# Reviewing a minibinder against an HTH merR-type domain-containing protein

Target sequence: MTNISTSGKMLSIRAFADIFGLTPATVRYYESLGLIAPQRTSGQRRYFTQKDVDWMRFVLHLKNTGMSMAQLQQYVLLRSQGDATIGQRLELLLQTRAAFLQQQAQLEQHVQILNDKIDWYQQRQQGTLSDQVSFAEYLSSIGHHS

Starting binder: SAYASMSFPEKLIYDFLRFLRLYFQGGDDDDDEEEGGADTNAARFRNMSPEEQIQLLISLFQEFLEIKQQ

This is the structural model for those sequences.
Amino acid sequence: MTNISTSGKMLSIRAFADIFGLTPATVRYYESLGLIAPQRTSGQRRYFTQKDVDWMRFVLHLKNTGMSMAQLQQYVLLRSQGDATIGQRLELLLQTRAAFLQQQAQLEQHVQILNDKIDWYQQRQQGTLSDQVSFAEYLSSIGHHS
Amino acid sequence: SAYASMSFPEKLIYDFLRFLRLYFQGGDDDDDEEEGGADTNAARFRNMSPEEQIQLLISLFQEFLEIKQQ
């Protein structure tokens, strides 16, 4: 007896891994760390539902925002302990968000310098900026720092 | 635990061996292990040339490093 529905389609490990561009080996490794917990058929094959897909997507978001593998494992363990750990889970998310926002600000600064270099070259090509103005002098003139 | 007291290189090796074990015990799908190991990655590995085996191990380590990166 299966509980298959269109929204809860049962996926093999290969189909699940393909959704995320992972291999079955990587999915098994994540399972071994406790990050995901697919159910098994009577034949001991893993199957994955839409809940597992949504969960994996969230886990990968956390990893991509800079949460370490150890922090991910701690987050998932805390989650399994129920509402008593909401505060601890929130603290992990707040720390991850703060670190990610700091990186975002640094990337924005890098983009600004890149844009300034592009503008400096464009003005030299157009003749609106002297060939004798260095990039460093240009940055100073517009109040930017490298 | 013993793992917690390991140095970073020891943890990396330990984790990689765990990844390899899971790779070699499985395949592209979760076939029943009782049906034999003919389609497992271990069976495929045993049938590779030494050159193919080395290339596979390199690729598996590269995959593992991507898992460990943030």
């Amino acid at each position: 007896m299966t509980n298959i529905s269109t929204s809860g389609k049962m996926l093999s490990i290969r189909a699940f891994a393909d959704i995320f561009g992972l291999t079955p080996a990587t999915v098994r490794y994540y399972e071994s760390l406790g990050l995901i917990a697919p159910q098994r058929t009577s034949g001991q094959r893993r199957y994955f539902t839409q809940k597992d897909v949504d969960w994996m997507r969230f886990v990968l978001h956390l990893k991509n925002t800079g949460m370490s593998m150890a922090q991910l494992q701690q987050y998932v363990l805390l989650r399994s302990q129920g509402d008593a750990t909401i505060g601890q889970r929130l603290e992990l998310l707040l720390q991850t968000r703060a670190a990610f926002l700091q990186q975002q600000a640094q990337l924005e600064q890098h983009v600004q310098i890149l844009n300034d270099k592009i503008d400096w070259y464009q003005q030299r090509q157009q003749g609106t900026l002297s060939d004798q103005v260095s990039f460093a002098e240009y940055l100073s003139s517009i109040g930017h720092h490298s | 635990s013993a793992y917690a007291s390991m140095s970073f290189p020891e943890k990396l090796i330990y984790d990689f061996l765990r990844f390899l074990r899971l790779y070699f015990q499985g395949g592209d799908d979760d076939d029943d292990e009782e049906e034999g190991g003919a389609d497992t990655n271990a069976a495929r590995f045993r049938n590779m040339s030494p050159e193919e085996q080395i290339q596979l191990l390199i690729s598996l380590f590269q995959e593992f490093l991507e898992i460990k990166q943030q």

All structures and outcomes here are computed predictions, with nothing measured in a lab.

## Variant 1

Asp29Ile/Glu63Val makes predicted binding much weaker than in the starting design, which remains the running best. Binder Glu63, on helix 3, hydrogen-bonds to target Thr23 and Thr26, which valine's side chain cannot do, while the binder's loop residue Asp29 only grazes the target. The variant has no reliable pose, and either swap could be responsible.

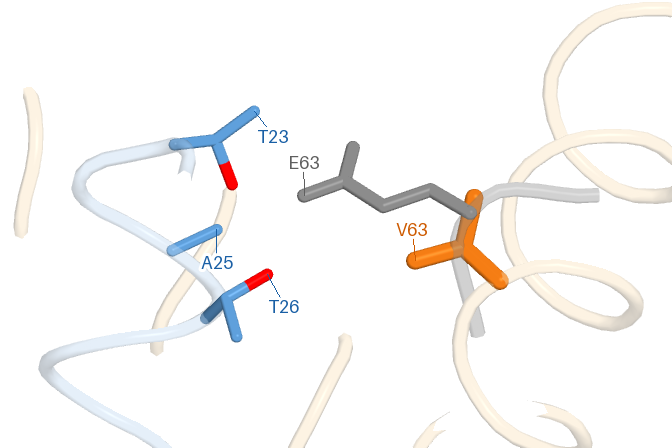
Glu63Val beside target Thr23, Ala25 and Thr26, with the old side chain gray, the new one orange and target residues blue. Throughout, dashed lines are the polar contacts of just the one model drawn; only those that persist from model to model count as bonds in the text.

## Variant 2

With Phe19Val/Glu63His, predicted binding is far weaker. Binder Phe19, on helix 1, lies against target Ala25 and Tyr29, and the smaller valine may not span them. Histidine also removes the carboxylate facing the target threonines. No dependable complex emerges to show what happens at either site.

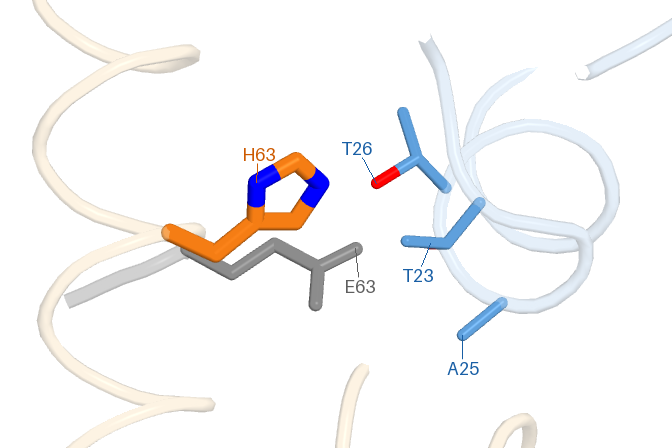
Glu63His, overlaid on the earlier pose, near target Thr23, Ala25 and Thr26.

## Variant 3

Arg18Gln/Glu63Arg is predicted to bind much more weakly. Binder Arg18, on helix 1, rests on target Tyr29 and hydrogen-bonds to target Ser32. Glutamine shortens that reach, while arginine reverses the charge at binder position 63. Either might hurt, but the variant's placement is too uncertain to tell.

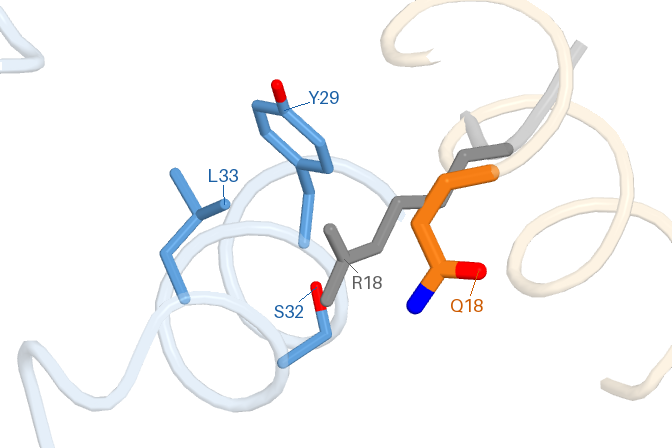
Arg18Gln near target Tyr29, Ser32 and Leu33.

## Variant 4

Arg18His/Lys68Val strengthens predicted binding and becomes the running best. Binder His18 still meets target Tyr29 and hydrogen-bonds to target Ser32. On helix 3, Val68 brushes target Met69, and binder Ile67 gains contact with target Tyr30. Both swaps remove positive charge, which plausibly suits an arginine-rich site, though neither is tested alone.

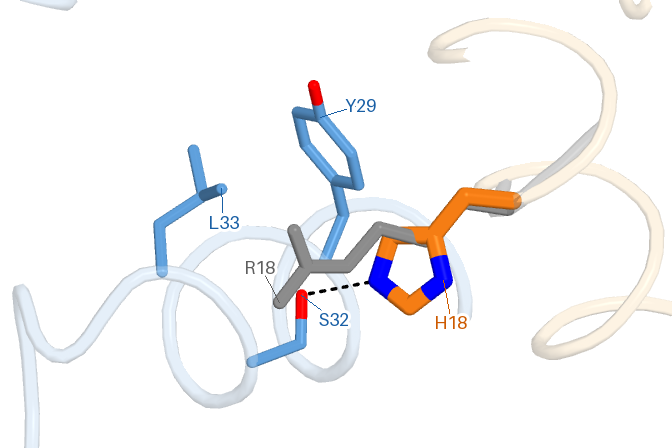
Arg18His near target Tyr29, Ser32 and Leu33.

## Variant 5

His18Tyr/Leu22Val/Asp28Asn/Glu63Tyr gives far weaker predicted binding than the running best. In the binder, Asn28 loses aspartate's salt bridge to target Arg14, and Val22 meets target Arg28 instead of Tyr29. Binder Tyr18 adds contact with target Leu33, and binder Tyr63 still hydrogen-bonds to both target threonines, so keeping those bonds is apparently not enough.

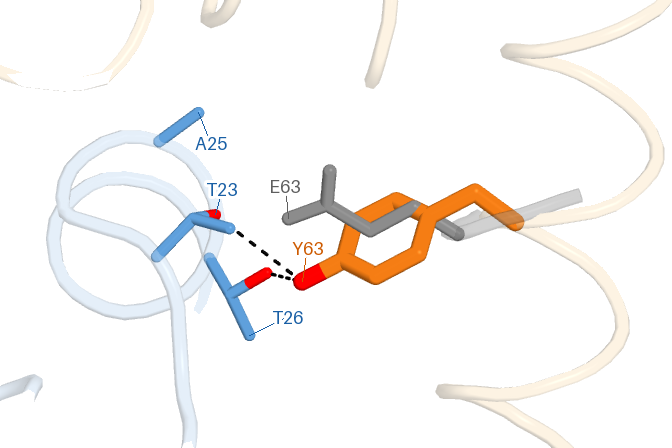
Glu63Tyr beside target Thr23, Ala25 and Thr26.

## Variant 6

After Phe19Glu/Asp32Val/Glu63Ile/Gln70Met, predicted binding is much weaker. No credible pose remains. A charge replaces the binder ring that covers target Ala25 and Tyr29, while a hydrocarbon replaces the acid beside target Thr23. Both look like mismatches, although four simultaneous swaps prevent assigning blame.

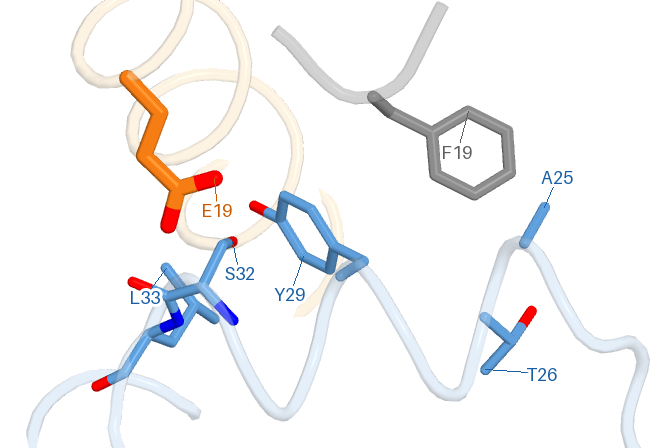
Phe19Glu, overlaid on the earlier pose, near target Ala25, Thr26 and Tyr29.

## Variant 7

Phe24Leu/Gly26Ala/Asp28Pro/Ile67Thr yields stronger predicted binding, and all four swaps carry forward. Binder Thr67 keeps isoleucine's contacts with target Thr26, Tyr29 and Tyr30, adding a hydrogen bond to the first and, through its backbone, another to the last. Threonine's branched, partly polar side chain may suit these hydroxyl-bearing neighbours.

In the binder loop, Pro28 gives up the salt bridge to target Arg14, but binder Asp30 takes it over. Alanine and proline may also stiffen the loop, while binder Leu24 makes no lasting target contact. The gain belongs to the set.

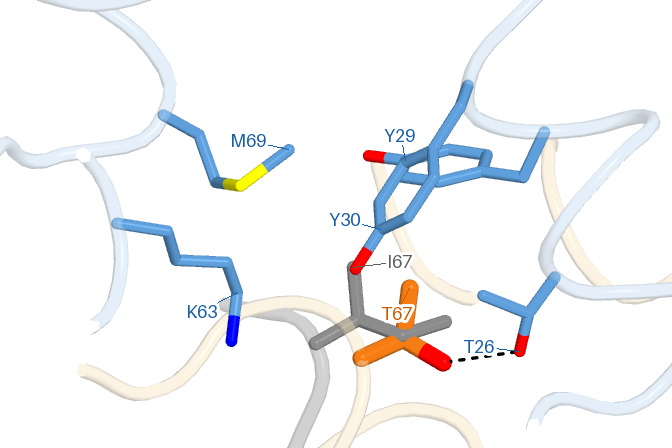
Ile67Thr among target Thr26, Tyr29, Tyr30, Lys63 and Met69.

## Variant 8

Phe19Trp/Asp31Asn weakens predicted binding. Binder Trp19 retains phenylalanine's partners, so the loop is the likelier cause. There, binder Asp31 forms salt bridges with target Arg45 and Arg46, whereas asparagine, similar in size but neutral, only skims target Arg45.

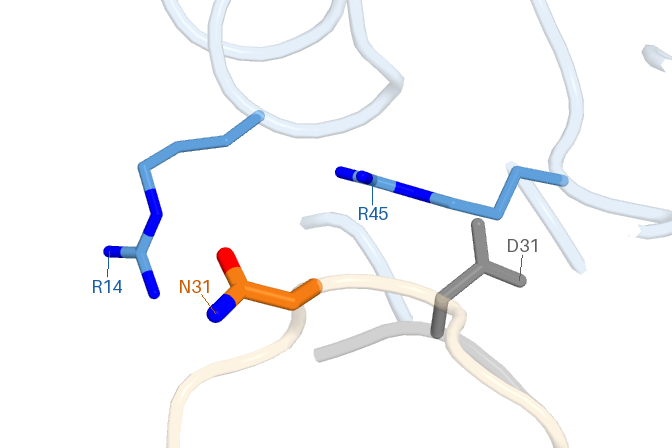
Asp31Asn near target Arg14 and Arg45, with the old binder overlaid on the new pose.

## Variant 9

For Leu22Met/Asp30Thr, predicted binding is weaker. Binder Met22 keeps leucine's contacts and also reaches target Ser32. Binder Thr30, however, loses the salt bridge to target Arg14, and the neighbouring aspartates lose theirs to target Arg45. The lost charge pairing probably outweighs the extra packing.

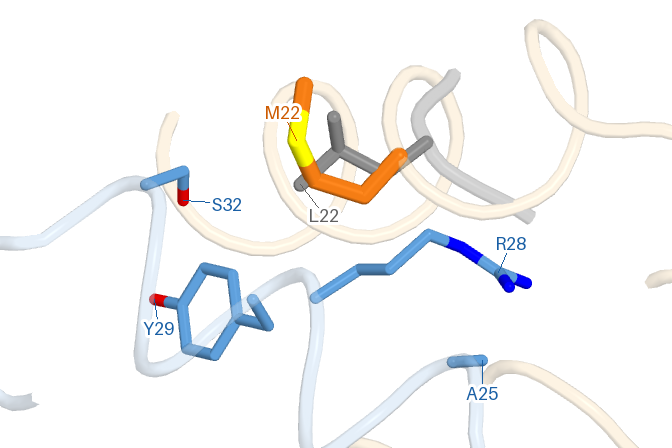
Leu22Met among target Ala25, Arg28, Tyr29 and Ser32.

## Variant 10

Leu22Glu/Glu63Ile sharply weakens predicted binding. Binder Leu22 sits against target Arg28 and Tyr29. Glutamate could in principle pair with that arginine, but it offers less nonpolar surface, and binder Ile63 has no side-chain group to bond with target Thr23. Without a trustworthy pose, both explanations stay tentative.

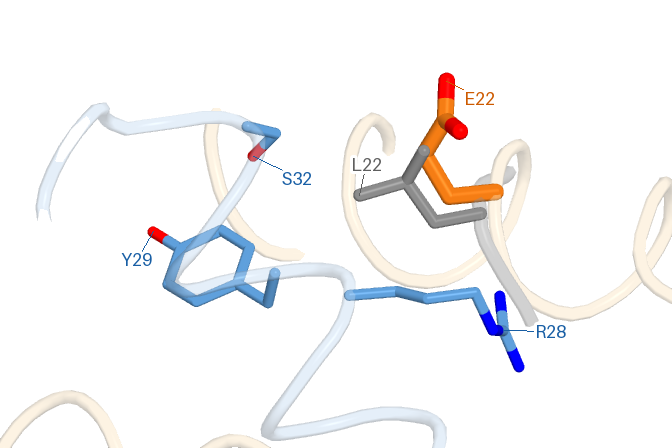
Leu22Glu, overlaid on the earlier pose, near target Arg28, Tyr29 and Ser32.

## Variant 11

With Glu33Ala/Gln62Leu, predicted binding is stronger, making this the running best. Binder Glu33, in the loop, only brushes target Arg45, and neither new residue contacts the target consistently. Binder Asp31 even loses its salt bridge to that arginine. The contacts do not explain this gain.

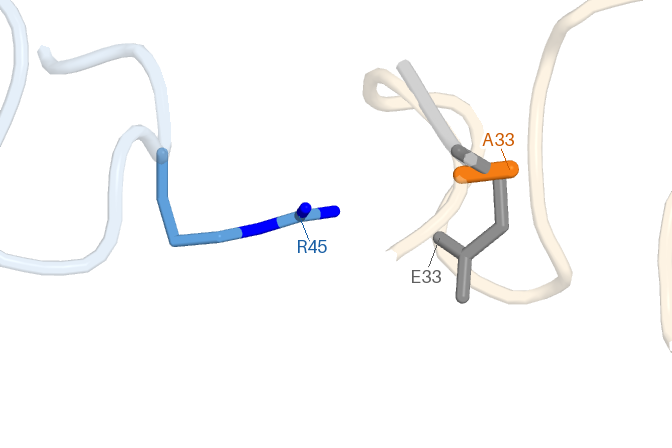
Glu33Ala near target Arg45.

## Variant 12

Pro28Ala/Thr67Tyr leaves predicted binding far weaker. Binder Tyr67 reaches the target's Leu22 but gives up threonine's packing against target Thr26, Tyr29 and Tyr30, along with the hydrogen bond to Thr26. The ring may be too large for that niche. Binder Ala28 also loses proline's backbone hydrogen bond to target Arg14.

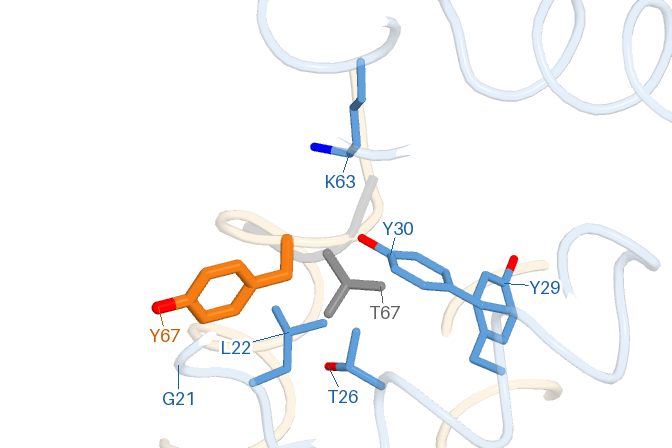
Thr67Tyr among target Leu22, Thr26, Tyr29, Tyr30 and Lys63.

## Variant 13

Phe19Tyr/Gln69Asn leaves predicted binding essentially unchanged and is not kept. Binder Tyr19 covers target Ala25 and Tyr29 as phenylalanine does, suggesting room for a hydroxyl. In the binder's tail, Asn69 loses a backbone hydrogen bond to target Lys63, with no evident net cost.

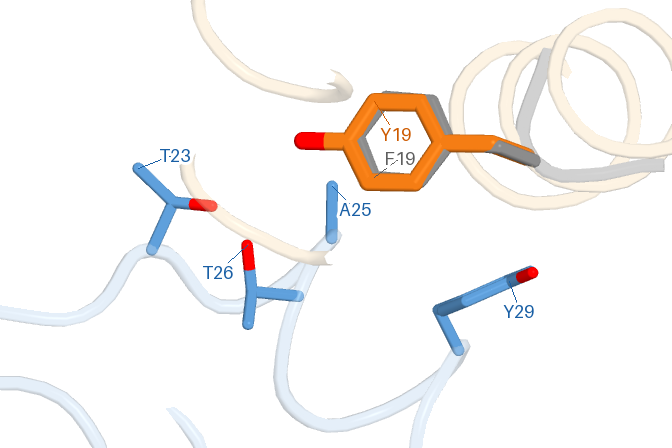
Phe19Tyr near target Thr23, Ala25, Thr26 and Tyr29.

## Variant 14

Gln25Glu/Val68Ile is predicted to bind about as strongly as the running best, which stands. Binder Glu25, on helix 1, only grazes target Arg28, forming no salt bridge. Binder Ile68 keeps valine's contact with target Met69 but not Tyr29. Extra negative charge seems to offer little without a well-placed partner.

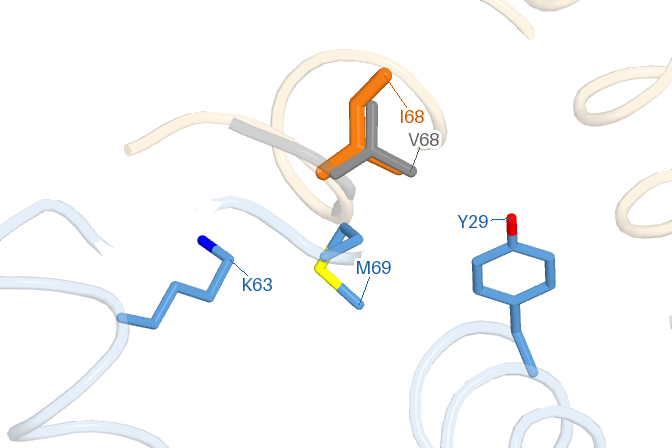
Val68Ile near target Tyr29, Lys63 and Met69.

## Variant 15

Under Phe19Met/Leu22Tyr, predicted binding becomes much weaker. Both original binder residues press against target Tyr29. Trading a flat ring for a flexible chain, and leucine for a bulky ring, may spoil their joint fit, though the variant cannot be placed reliably.

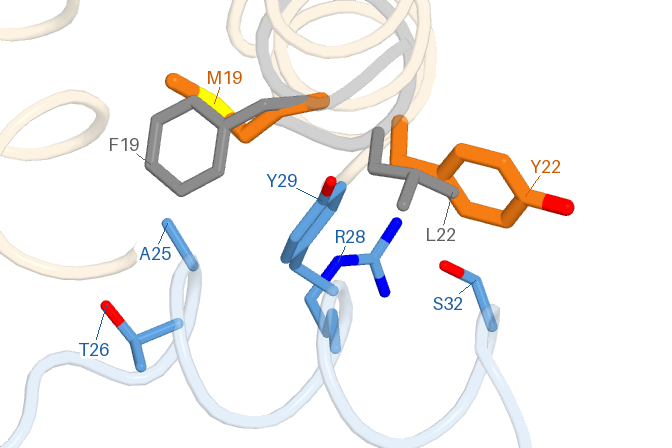
Leu22Tyr and Phe19Met, overlaid on the earlier pose, near target Ala25, Arg28 and Tyr29.

## Variant 16

Leu22Ile/Asp29Glu produces weaker predicted binding. Binder Ile22 lies against target Arg28 and Ser32 instead of Tyr29, and the longer binder Glu29 loses aspartate's salt bridge to target Arg45. Both swaps preserve chemical character, which suggests that branching or reach matters here.

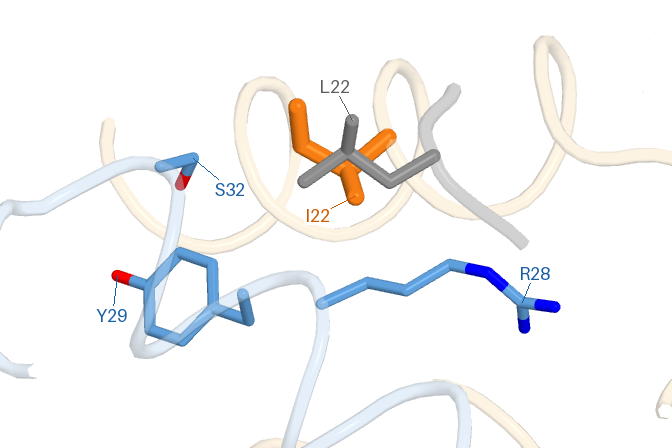
Leu22Ile beside target Arg28, Tyr29 and Ser32.

## Variant 17

Ala26Gly/Asp32Ser greatly weakens predicted binding. Binder Asp32 forms salt bridges with target Arg40 and Arg46, whereas serine finds no stable partner, and other loop aspartates exchange arginines. Binder Gly26 touches target Arg28 as lightly as alanine does, but may loosen the loop.

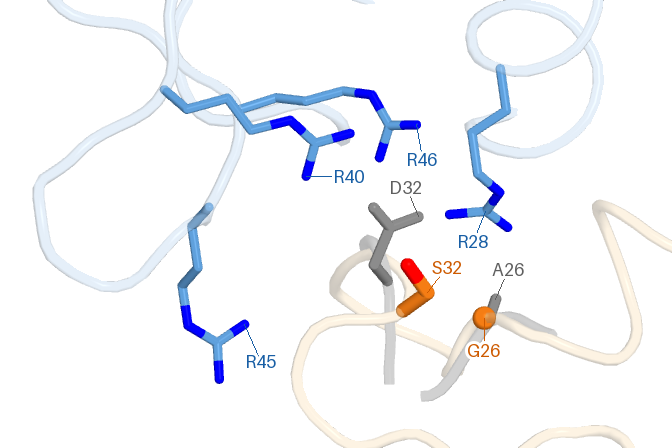
Asp32Ser and Ala26Gly near target Arg28, Arg40, Arg45 and Arg46.

## Variant 18

Leu22Phe/Gln25Pro/Asp32Ser/Glu34Phe is predicted to bind far more weakly. No convincing pose is found. In the binder, Phe22 may crowd target Tyr29, proline may distort the end of helix 1, and the loop loses two acids, including the partner of target Arg40 and Arg46.

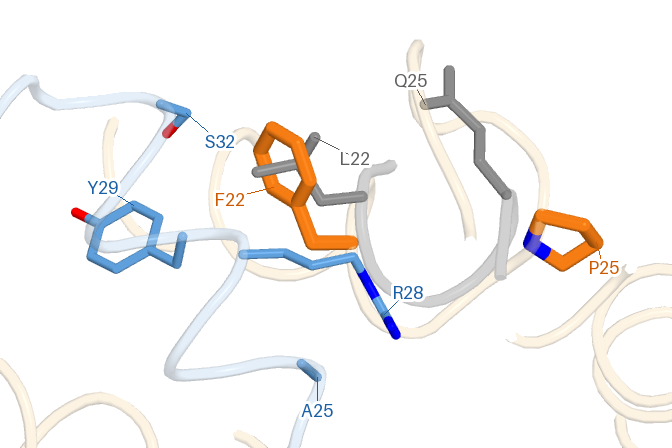
Leu22Phe and Gln25Pro near target Ala25, Arg28, Tyr29 and Ser32.

## The resulting design

Variant 11 is the overall best, with a confidently modelled interface and far stronger predicted binding than the start. It carries Arg18His/Phe24Leu/Gly26Ala/Asp28Pro/Glu33Ala/Gln62Leu/Ile67Thr/Lys68Val.

Final binder: SAYASMSFPEKLIYDFLHFLRLYLQAGPDDDDAEEGGADTNAARFRNMSPEEQIQLLISLFLEFLETVQQ

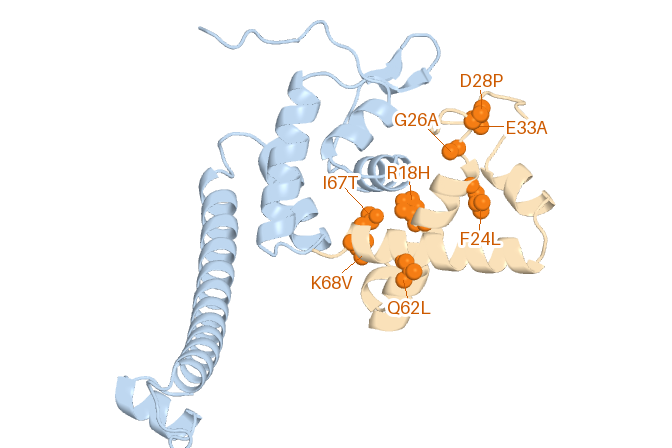
The final complex, with the target pale blue, the binder pale orange and side chains that differ from the start as orange spheres.

## What this target wants

The predictions favor a binder that surrounds target Tyr29 from two helices. On helix 1, that means histidine at 18 bonding to target Ser32, phenylalanine or tyrosine at 19, and leucine at 22. On helix 3, it means Phe64, a compact polar Thr67 bonding to target Thr26, and valine or isoleucine at 68 against target Met69. Binder Glu63, facing target Thr23, is worth keeping, since every variant replacing it has much weaker predicted binding.

They also favor an acidic loop, with binder Asp29 through Asp32 pairing with target Arg14, Arg40, Arg45 and Arg46.

The changes to avoid are neutralizing those aspartates, reshaping binder Leu22, removing the ring at binder position 19 and putting a bulky ring at 67. Because every swap comes with others, these preferences for individual positions remain inferences.